The surface this binder covered had two parts: a helical face and a neighbouring set of strands. It belonged to ketopantoate hydroxymethyltransferase from Paenibacillus, and the binder was a nanobody.

Here was the target: MIPTTYLSELASFTNNRIAKVVVNESYAISSFSIKQVTAGTVEMEYVIPYGSVTEVTLIELKSQDDAVISSNAVYVPITSDTIIKQTIGIKGV

And here was the starting design: EVQLVESGGGLVQPGGSLRLSCAASGFTSRFSIMGWFRQAPGQEREFVALIAIDGGDTDYEDSAKGRFTISRDNAKNTVYLQMNSLKPEDTGVYFCAAFIFNSLDNELYDYWGQGTQVTVSS

A model of the two together, with the target as the first chain:
Amino acid sequence: MIPTTYLSELASFTNNRIAKVVVNESYAISSFSIKQVTAGTVEMEYVIPYGSVTEVTLIELKSQDDAVISSNAVYVPITSDTIIKQTIGIKGV
Amino acid sequence: EVQLVESGGGLVQPGGSLRLSCAASGFTSRFSIMGWFRQAPGQEREFVALIAIDGGDTDYEDSAKGRFTISRDNAKNTVYLQMNSLKPEDTGVYFCAAFIFNSLDNELYDYWGQGTQVTVSS
Repeated sequence: MIPTTYLSELASFTNNRIAKVVVNESYAISSFSIKQVTAGTVEMEYVIPYGSVTEVTLIELKSQDDAVISSNAVYVPITSDTIIKQTIGIKGV
Repeated sequence: EVQLVESGGGLVQPGGSLRLSCAASGFTSRFSIMGWFRQAPGQEREFVALIAIDGGDTDYEDSAKGRFTISRDNAKNTVYLQMNSLKPEDTGVYFCAAFIFNSLDNELYDYWGQGTQVTVSS
């Protein structure tokens, strides 16, 4: 059995590094509705407010010091407050 | 291919020091986390220390805090574990690990070295 403690430690370390979301390299979100670790998966939920951008074309997860943890090209038109759900998984051997 | 090669293990008296090294090759360091895990005979492999290669953030298991220091030399693709004030309970095989982010599927993939023996004994 692969010990879940090392997955938990790694996921926790990764979760703690994520400080903010930056959309389109311009609008930053540092408040998360959900930011948690479940069974080696980092789970996040946050809101892109109506009026912040007209559409989202890039989502970056960043550390406090602006190190890029994750970068995804997307296309999401923002016509209302928009909830984004995002995960980072950990692949074992 | 990803390769991790540990060195620096040995036999040491309680209270002594060792410096472990892990030379990494076969990947970029972008978005990588590296660390050390140890395994005592008959026990599960357990976390010792982690370091973010791209930002320098570190984490330690509770008993290592204040005694062990993880560090990096990105020019050499090498991570070190300085172990001071060693105790018999630190005895085990120390494995270097790398956790490499794959942006295609948003997953961290783990890679392991072969291990280096650390023995703390009178």

Every structure and binding verdict came from computation, with nothing measured. Residues were numbered sequentially along each chain, rather than by an antibody scheme.

At the outset, the binder's CDR2 loop lay over target Phe13 and Arg17, its CDR1 reached Leu10, Phe13 and Val68, and its CDR3 ran along the strand holding Gly89 and Lys91. Each candidate was built on and compared with the best design so far, which I'll call the template.

We began in CDR2 with Asp57 to Glu, and the nanobody became a tighter predicted binder. Both acids rested on target Phe13 and formed a salt bridge with Arg17, but glutamate also lay against that arginine. Its extra methylene probably gave a better reach, and this candidate became the template.

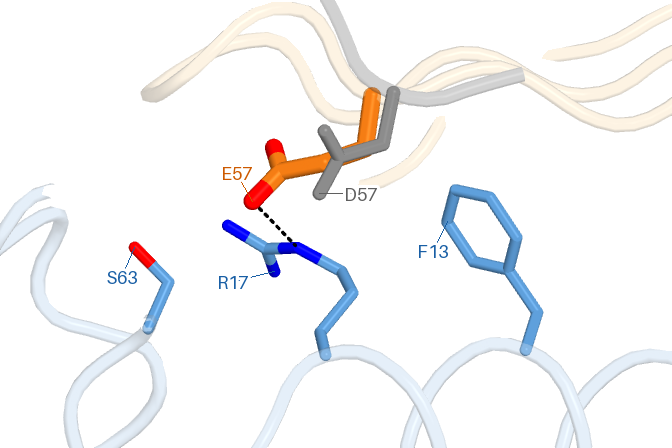
Asp57 to Glu beside target Phe13, Arg17 and Ser63, with the old side chain gray, the new one orange and target residues blue. Each close-up shows one of several predicted models, with close polar atoms joined by dashes; the text counts only contacts that most of the models share.

For Phe99 to Tyr, in CDR3, the computed verdict was a loss. The ring stayed against target Tyr6 and Leu10, and both the new tyrosine and binder Asp110 gained hydrogen bonds to Tyr6, while binder Phe31 left target Val68. Burying a hydroxyl in this greasy patch may have cost more than those bonds repaid.

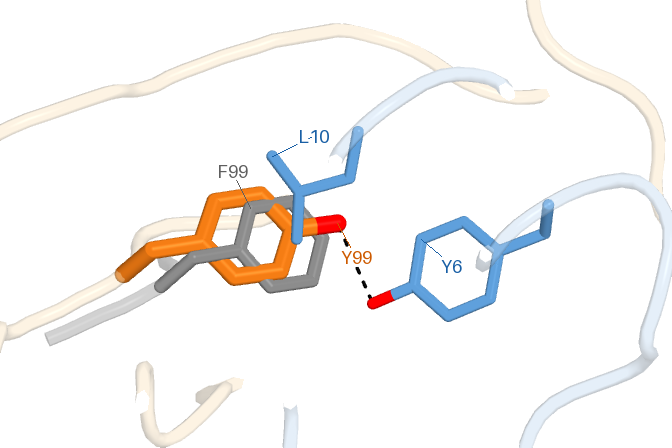
Phe99 to Tyr, with target Tyr6 and Leu10.

Ile33 to Tyr in CDR1, with Phe101 to Val and Leu108 to Glu in CDR3, seemed not to matter for predicted binding. Yet the pose shifted. Glu108 gave up leucine's hydrophobic contacts and its backbone bonds to target Gly89 and Lys91. Tyr33 added contacts, including a hydrogen bond to target Thr14, and Val101 traded target Ser70 for Ile90. Gains and losses apparently cancelled, and the template stayed.

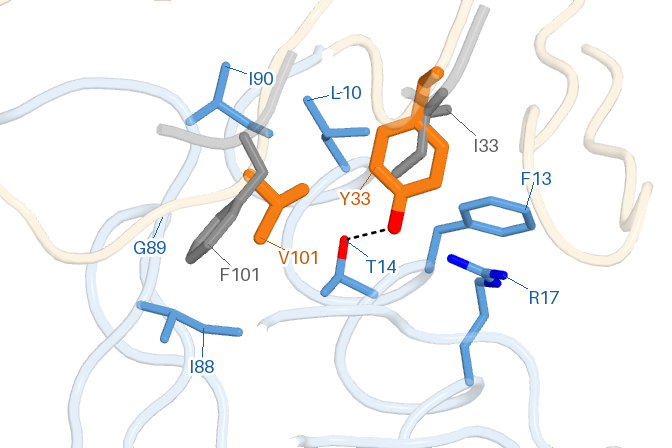
Ile33 to Tyr and Phe101 to Val, among target Leu10, Phe13, Thr14, Arg17, Ile88 and Ile90.

With Ile51 to Trp in CDR2, predicted affinity fell. Isoleucine had only grazed target Phe13, and tryptophan found no lasting contact. The interface explained little here, though the large ring may have disturbed the nanobody's own packing.

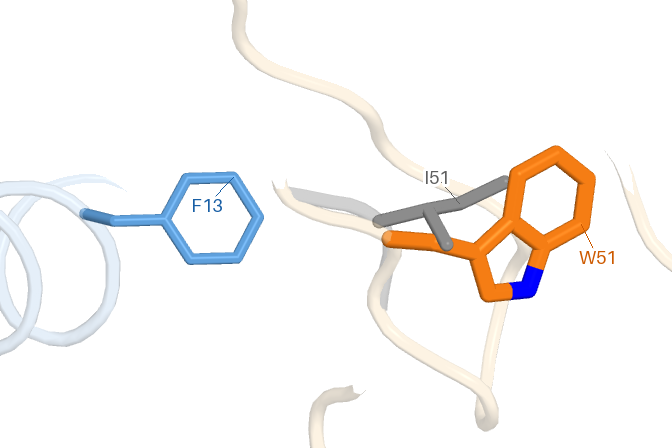
Ile51 to Trp, near target Phe13.

Next came Tyr111 to Arg in CDR3, and the modelled interaction was essentially unaffected. Tyrosine had leaned on target Val93, whereas arginine held on to nothing, suggesting that this contact was dispensable. The swap was not kept.

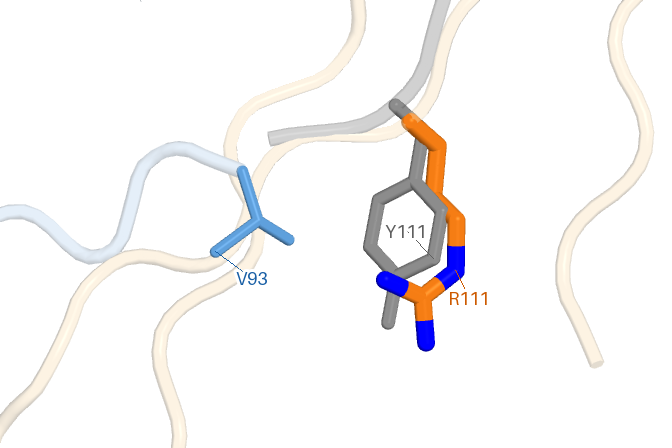
Tyr111 to Arg, near target Val93.

For Asn106 to Val in CDR3, the expected change in binding was a decrease. Asparagine had hydrogen-bonded to target Asn72 and paired its backbone with Gly89. Valine exchanged those bonds for contact with target Ile88, so its branched side chain perhaps suited the strand pairing poorly.

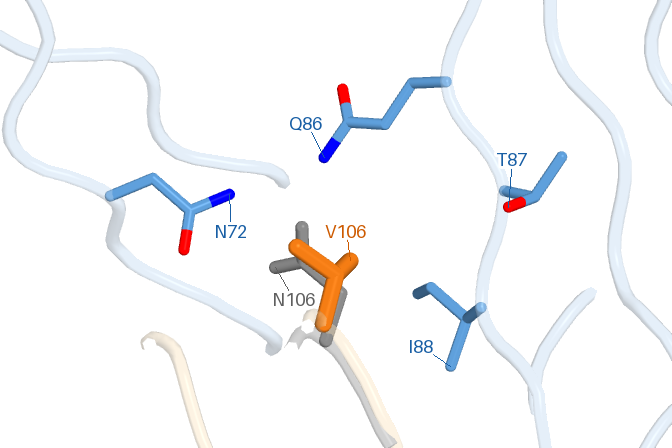
Asn106 to Val, with target Asn72, Gln86, Thr87 and Ile88.

Once Arg30 to Tyr in CDR1 joined Ser103 to Val and Tyr111 to Glu in CDR3, the binder was predicted to be far weaker. In the template, Arg30 had brushed target Val68, Ser103 had skimmed Ser71 and Asn72, and Tyr111 had rested on Val93. The candidate could not be placed reliably, and no single swap could be blamed.

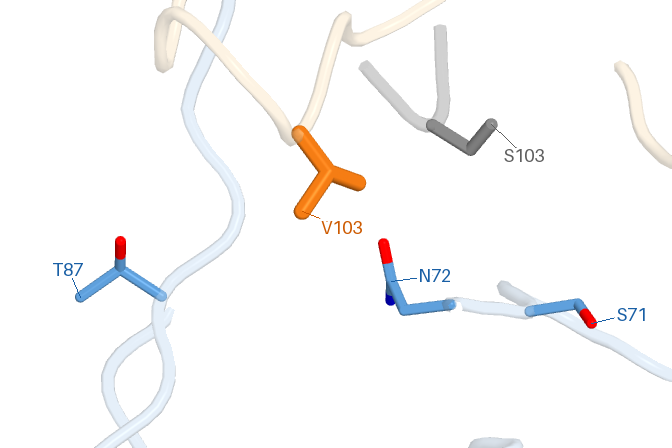
Ser103 to Val, laid onto the template's pose beside target Ser71, Asn72 and Thr87.

The call on Arg30 to Val with Leu108 to Trp was a predicted loss. Val30 gave up only a faint touch on target Val68. Trp108 stayed on the strand but lost leucine's contact with target Leu10 and its backbone bond to Gly89, and binder Asn106 lost its Gly89 bond too. The bulky ring plausibly pried at the pairing, although it was not tested alone.

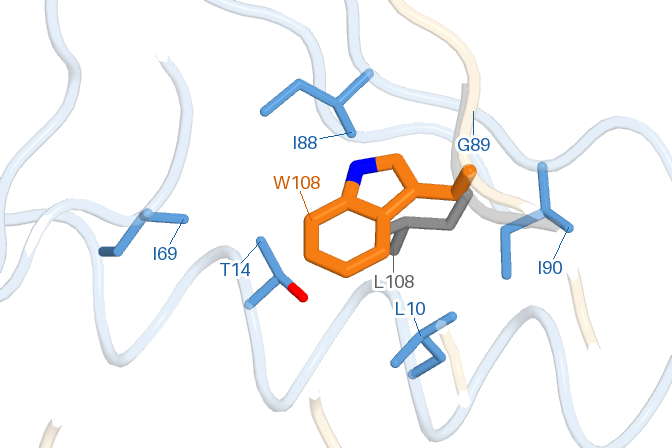
Leu108 to Trp, among target Leu10, Thr14, Ile69, Ile88, Gly89 and Ile90.

Ala52 to Phe in CDR2, with Ser103 to Leu and Tyr109 to Met in CDR3, seemed to hurt predicted binding badly. Ala52 had nestled against target Phe13 and Arg17, Ser103 had grazed Ser71 and Asn72, and Tyr109 had lain on Lys91. Crowding at position 52 was one possibility, but no trustworthy pose emerged to check it.

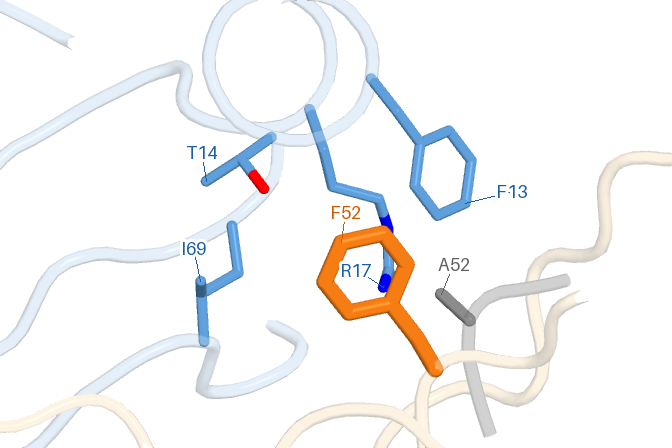
Ala52 to Phe, with target Phe13, Thr14, Arg17 and Ile69.

With Glu57 to Arg, the computed affinity dropped. Glutamate had touched target Phe13 and paired with Arg17, so the swap put a positive charge where a negative one had served. Repulsion was the natural inference, though the new pose was too uncertain to show it.

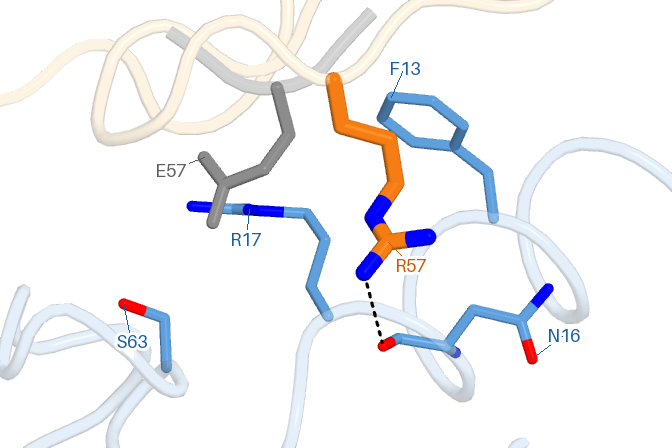
Glu57 to Arg, with target Phe13, Asn16, Arg17 and Ser63.

Given Asp110 to Leu in CDR3, the modelled interaction suffered. Both residues touched target Ile2 and made a backbone bond with Lys91, and only a distant contact, binder Asp54 on target Ala67, disappeared. The local contacts did not explain this result.

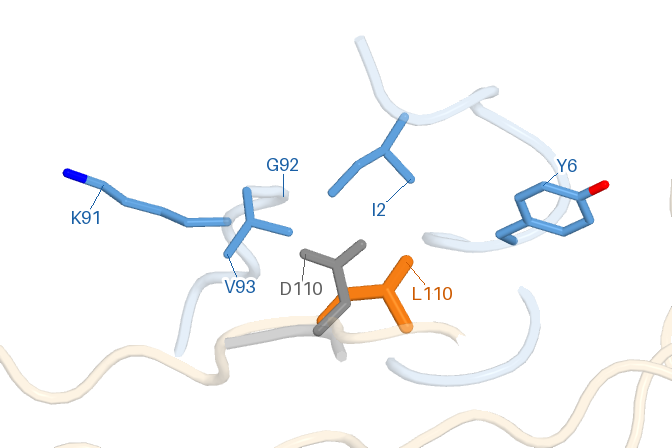
Asp110 to Leu, among target Ile2, Tyr6, Lys91, Gly92 and Val93.

Gly55 to Tyr, in CDR2, registered as a decrease in predicted binding. Glycine had hardly reached target Ala67, while tyrosine lay against Ala67 and Asp65 and bonded to the latter's backbone. However, binder Asp54 lost its backbone bond to target Arg17, and Glu57 stopped resting on that arginine. The new contacts may have come at the expense of the loop's fit.

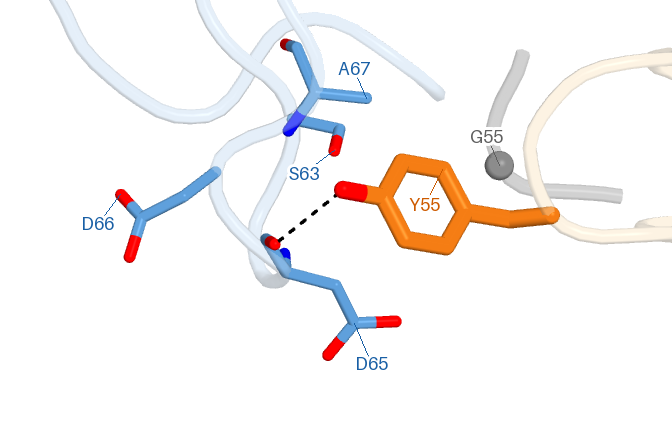
Gly55 to Tyr, with target Ser63, Asp65, Asp66 and Ala67.

Once Phe31 to Ile in CDR1 and Tyr109 to Asp in CDR3 went in, the predicted binding tightened. Ile31 let go of target Val68, but binder Arg30 gained a hydrogen bond to that residue's backbone, amid other gains and losses. Asp109 touched target Lys91 as tyrosine had, now with a complementary charge that may have helped. Neither swap was isolated, and both entered the template.

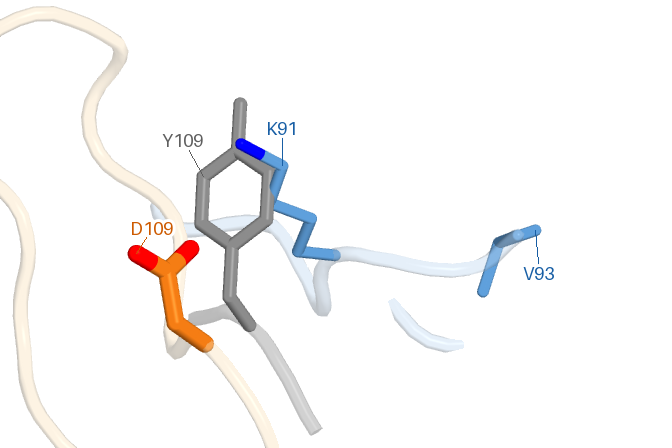
Tyr109 to Asp, beside target Lys91 and Val93.

For Phe101 to Tyr, Asn106 to Gly and Asp110 to Gly, all in CDR3, the computed verdict was a gain. Tyr101 kept the ring's contacts with target Ser70 and Ile88 and took over hydrogen bonding to Asn72 from position 106. Gly106 preserved the backbone bond to target Gly89. Gly110 paired with the backbones of target Lys91 and Val93, where this template's aspartate had made only glancing contact, and binder Asp105 gained a salt bridge to Lys91. Glycine's flexibility perhaps let the loop settle along the strand, but the credit belonged to the set, which was carried forward.

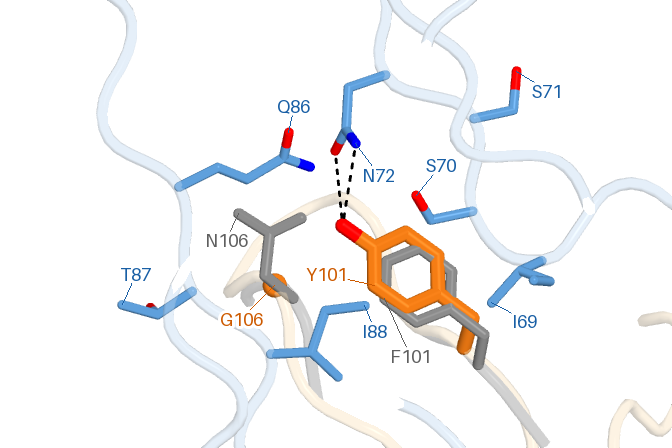
Phe101 to Tyr and Asn106 to Gly, with target residues including Ser70, Asn72 and Ile88.

Ser32 to Asn, in CDR1, appeared to make no real difference to predicted binding. Serine had just reached target Arg17, while asparagine hydrogen-bonded to the backbone of Ile69. Such a bond may only repay the cost of shedding water, and the template was unchanged.

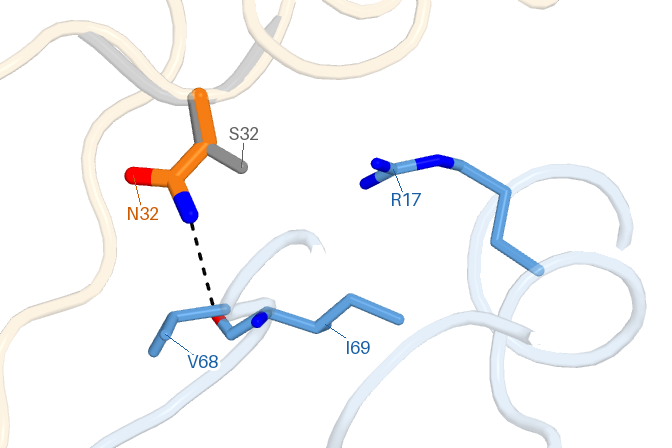
Ser32 to Asn, with target Arg17, Val68 and Ile69.

With Asp105 to Glu and Leu108 to His in CDR3, the expected affinity fell. Neither new residue kept a stable contact. Gone were the salt bridge to target Lys91, leucine's packing against Ile88 and Ile90, and its backbone bonds to Gly89 and Lys91. Binder Tyr101 also moved from target Ser70 and Asn72 to Thr14, suggesting that the pair had dislodged the loop.

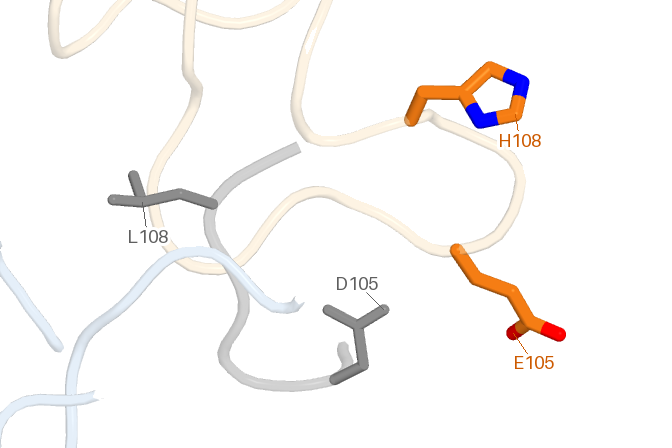
Leu108 to His and Asp105 to Glu, with the old binder laid onto the new pose.

Under Glu107 to Thr in CDR3, the modelled interaction benefited. Both residues lay against target Gly89 and Lys91, and binder Leu108 actually lost contact with target Ile90, so the contacts offered no explanation. Threonine's liking for extended strands was one possible reason. This candidate became the template.

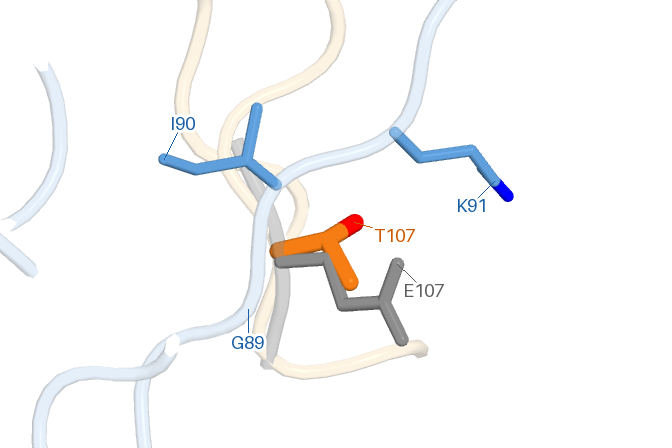
Glu107 to Thr, along target Gly89, Ile90 and Lys91.

For Tyr101 to Phe, Gly106 to Asn and Thr107 to Ser, the prediction was a decrease in binding. Phe101 lost its hold on target Asn72, Asn106 regained a hydrogen bond there, and Ser107 kept threonine's contacts. Reaching Asn72 from the tyrosine may have been preferable, or serine may have supported the strand less well.

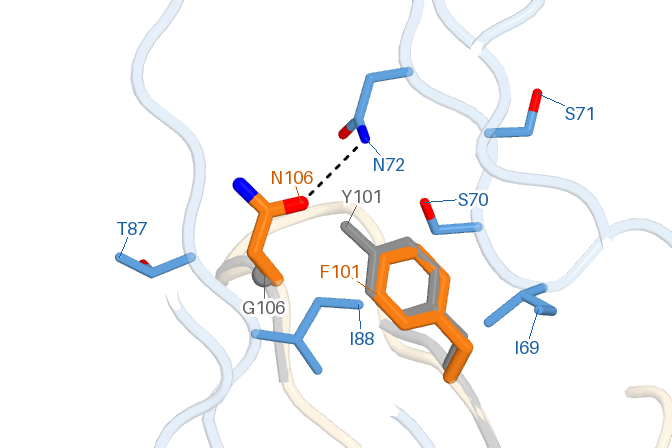
Tyr101 to Phe and Gly106 to Asn, with target residues including Ser70, Asn72 and Ile88.

Once Arg30 to Leu, Phe99 to Met and Thr107 to Tyr were introduced, the nanobody became a much weaker predicted binder. Leu30 could not make arginine's hydrogen bond to the backbone of target Val68. Met99 still touched target Leu10, Tyr107 added Ile90, and binder Asp109 gained a salt bridge to Lys91. The lost bond or the lost ring at 99 may have mattered, but the contacts hardly accounted for so large a fall.

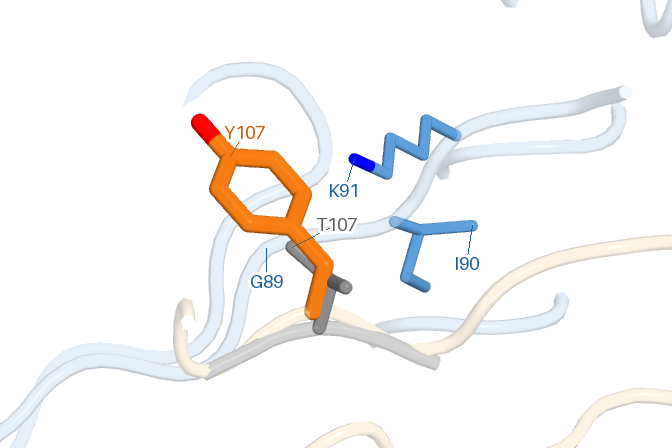
Thr107 to Tyr, along target Gly89, Ile90 and Lys91.

The best design overall therefore carried Phe31 to Ile, Asp57 to Glu, Phe101 to Tyr, Asn106 to Gly, Glu107 to Thr, Tyr109 to Asp and Asp110 to Gly. It was predicted to bind far better than the start, with a confidently modelled interface.

Its sequence was: EVQLVESGGGLVQPGGSLRLSCAASGFTSRISIMGWFRQAPGQEREFVALIAIDGGETDYEDSAKGRFTISRDNAKNTVYLQMNSLKPEDTGVYFCAAFIYNSLDGTLDGYWGQGTQVTVSS

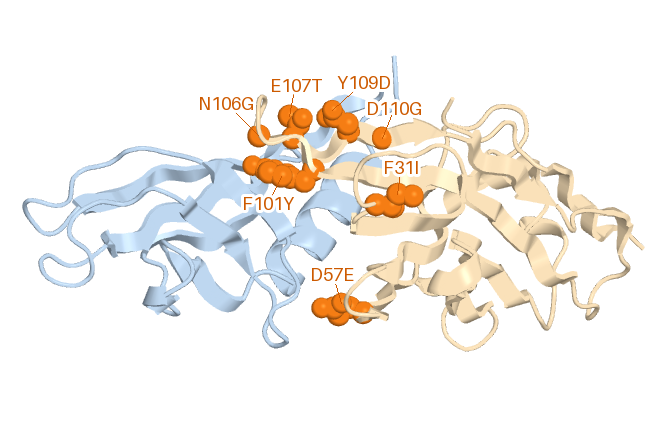
The whole final complex, with the target pale blue, the binder pale orange and side chains that differ from the start as orange spheres.

So what did this target want? On the helical face, the predictions favored acids at binder positions 54 and 57 beside target Arg17, with glutamate best of those tried at 57. The best design also kept hydrophobic cover over target Tyr6, Leu10 and Phe13, supplied by binder Ile33, Phe37, Leu50, a small Ala52, Phe99 and Trp112.

Along the strands, the predictions favored a CDR3 paired backbone to backbone with target Gly89, Lys91 and Val93. That meant threonine at binder position 107, leucine at 108 and, on evidence from combined swaps, glycines at 106 and 110. Around them sat Tyr101 reaching target Asn72, aspartates at 105 and 109, the former bridging to Lys91, and Arg30 bonding to Val68.

The predictions went against a positive charge at binder position 57, large rings at 51 or 55, tyrosine at 99, valine at 106 and leucine at 110, and no candidate that replaced Leu108 or Arg30 came out ahead. Added contacts alone were a poor guide, especially when they came with a looser fit around target Arg17 or a break in the strand pairing.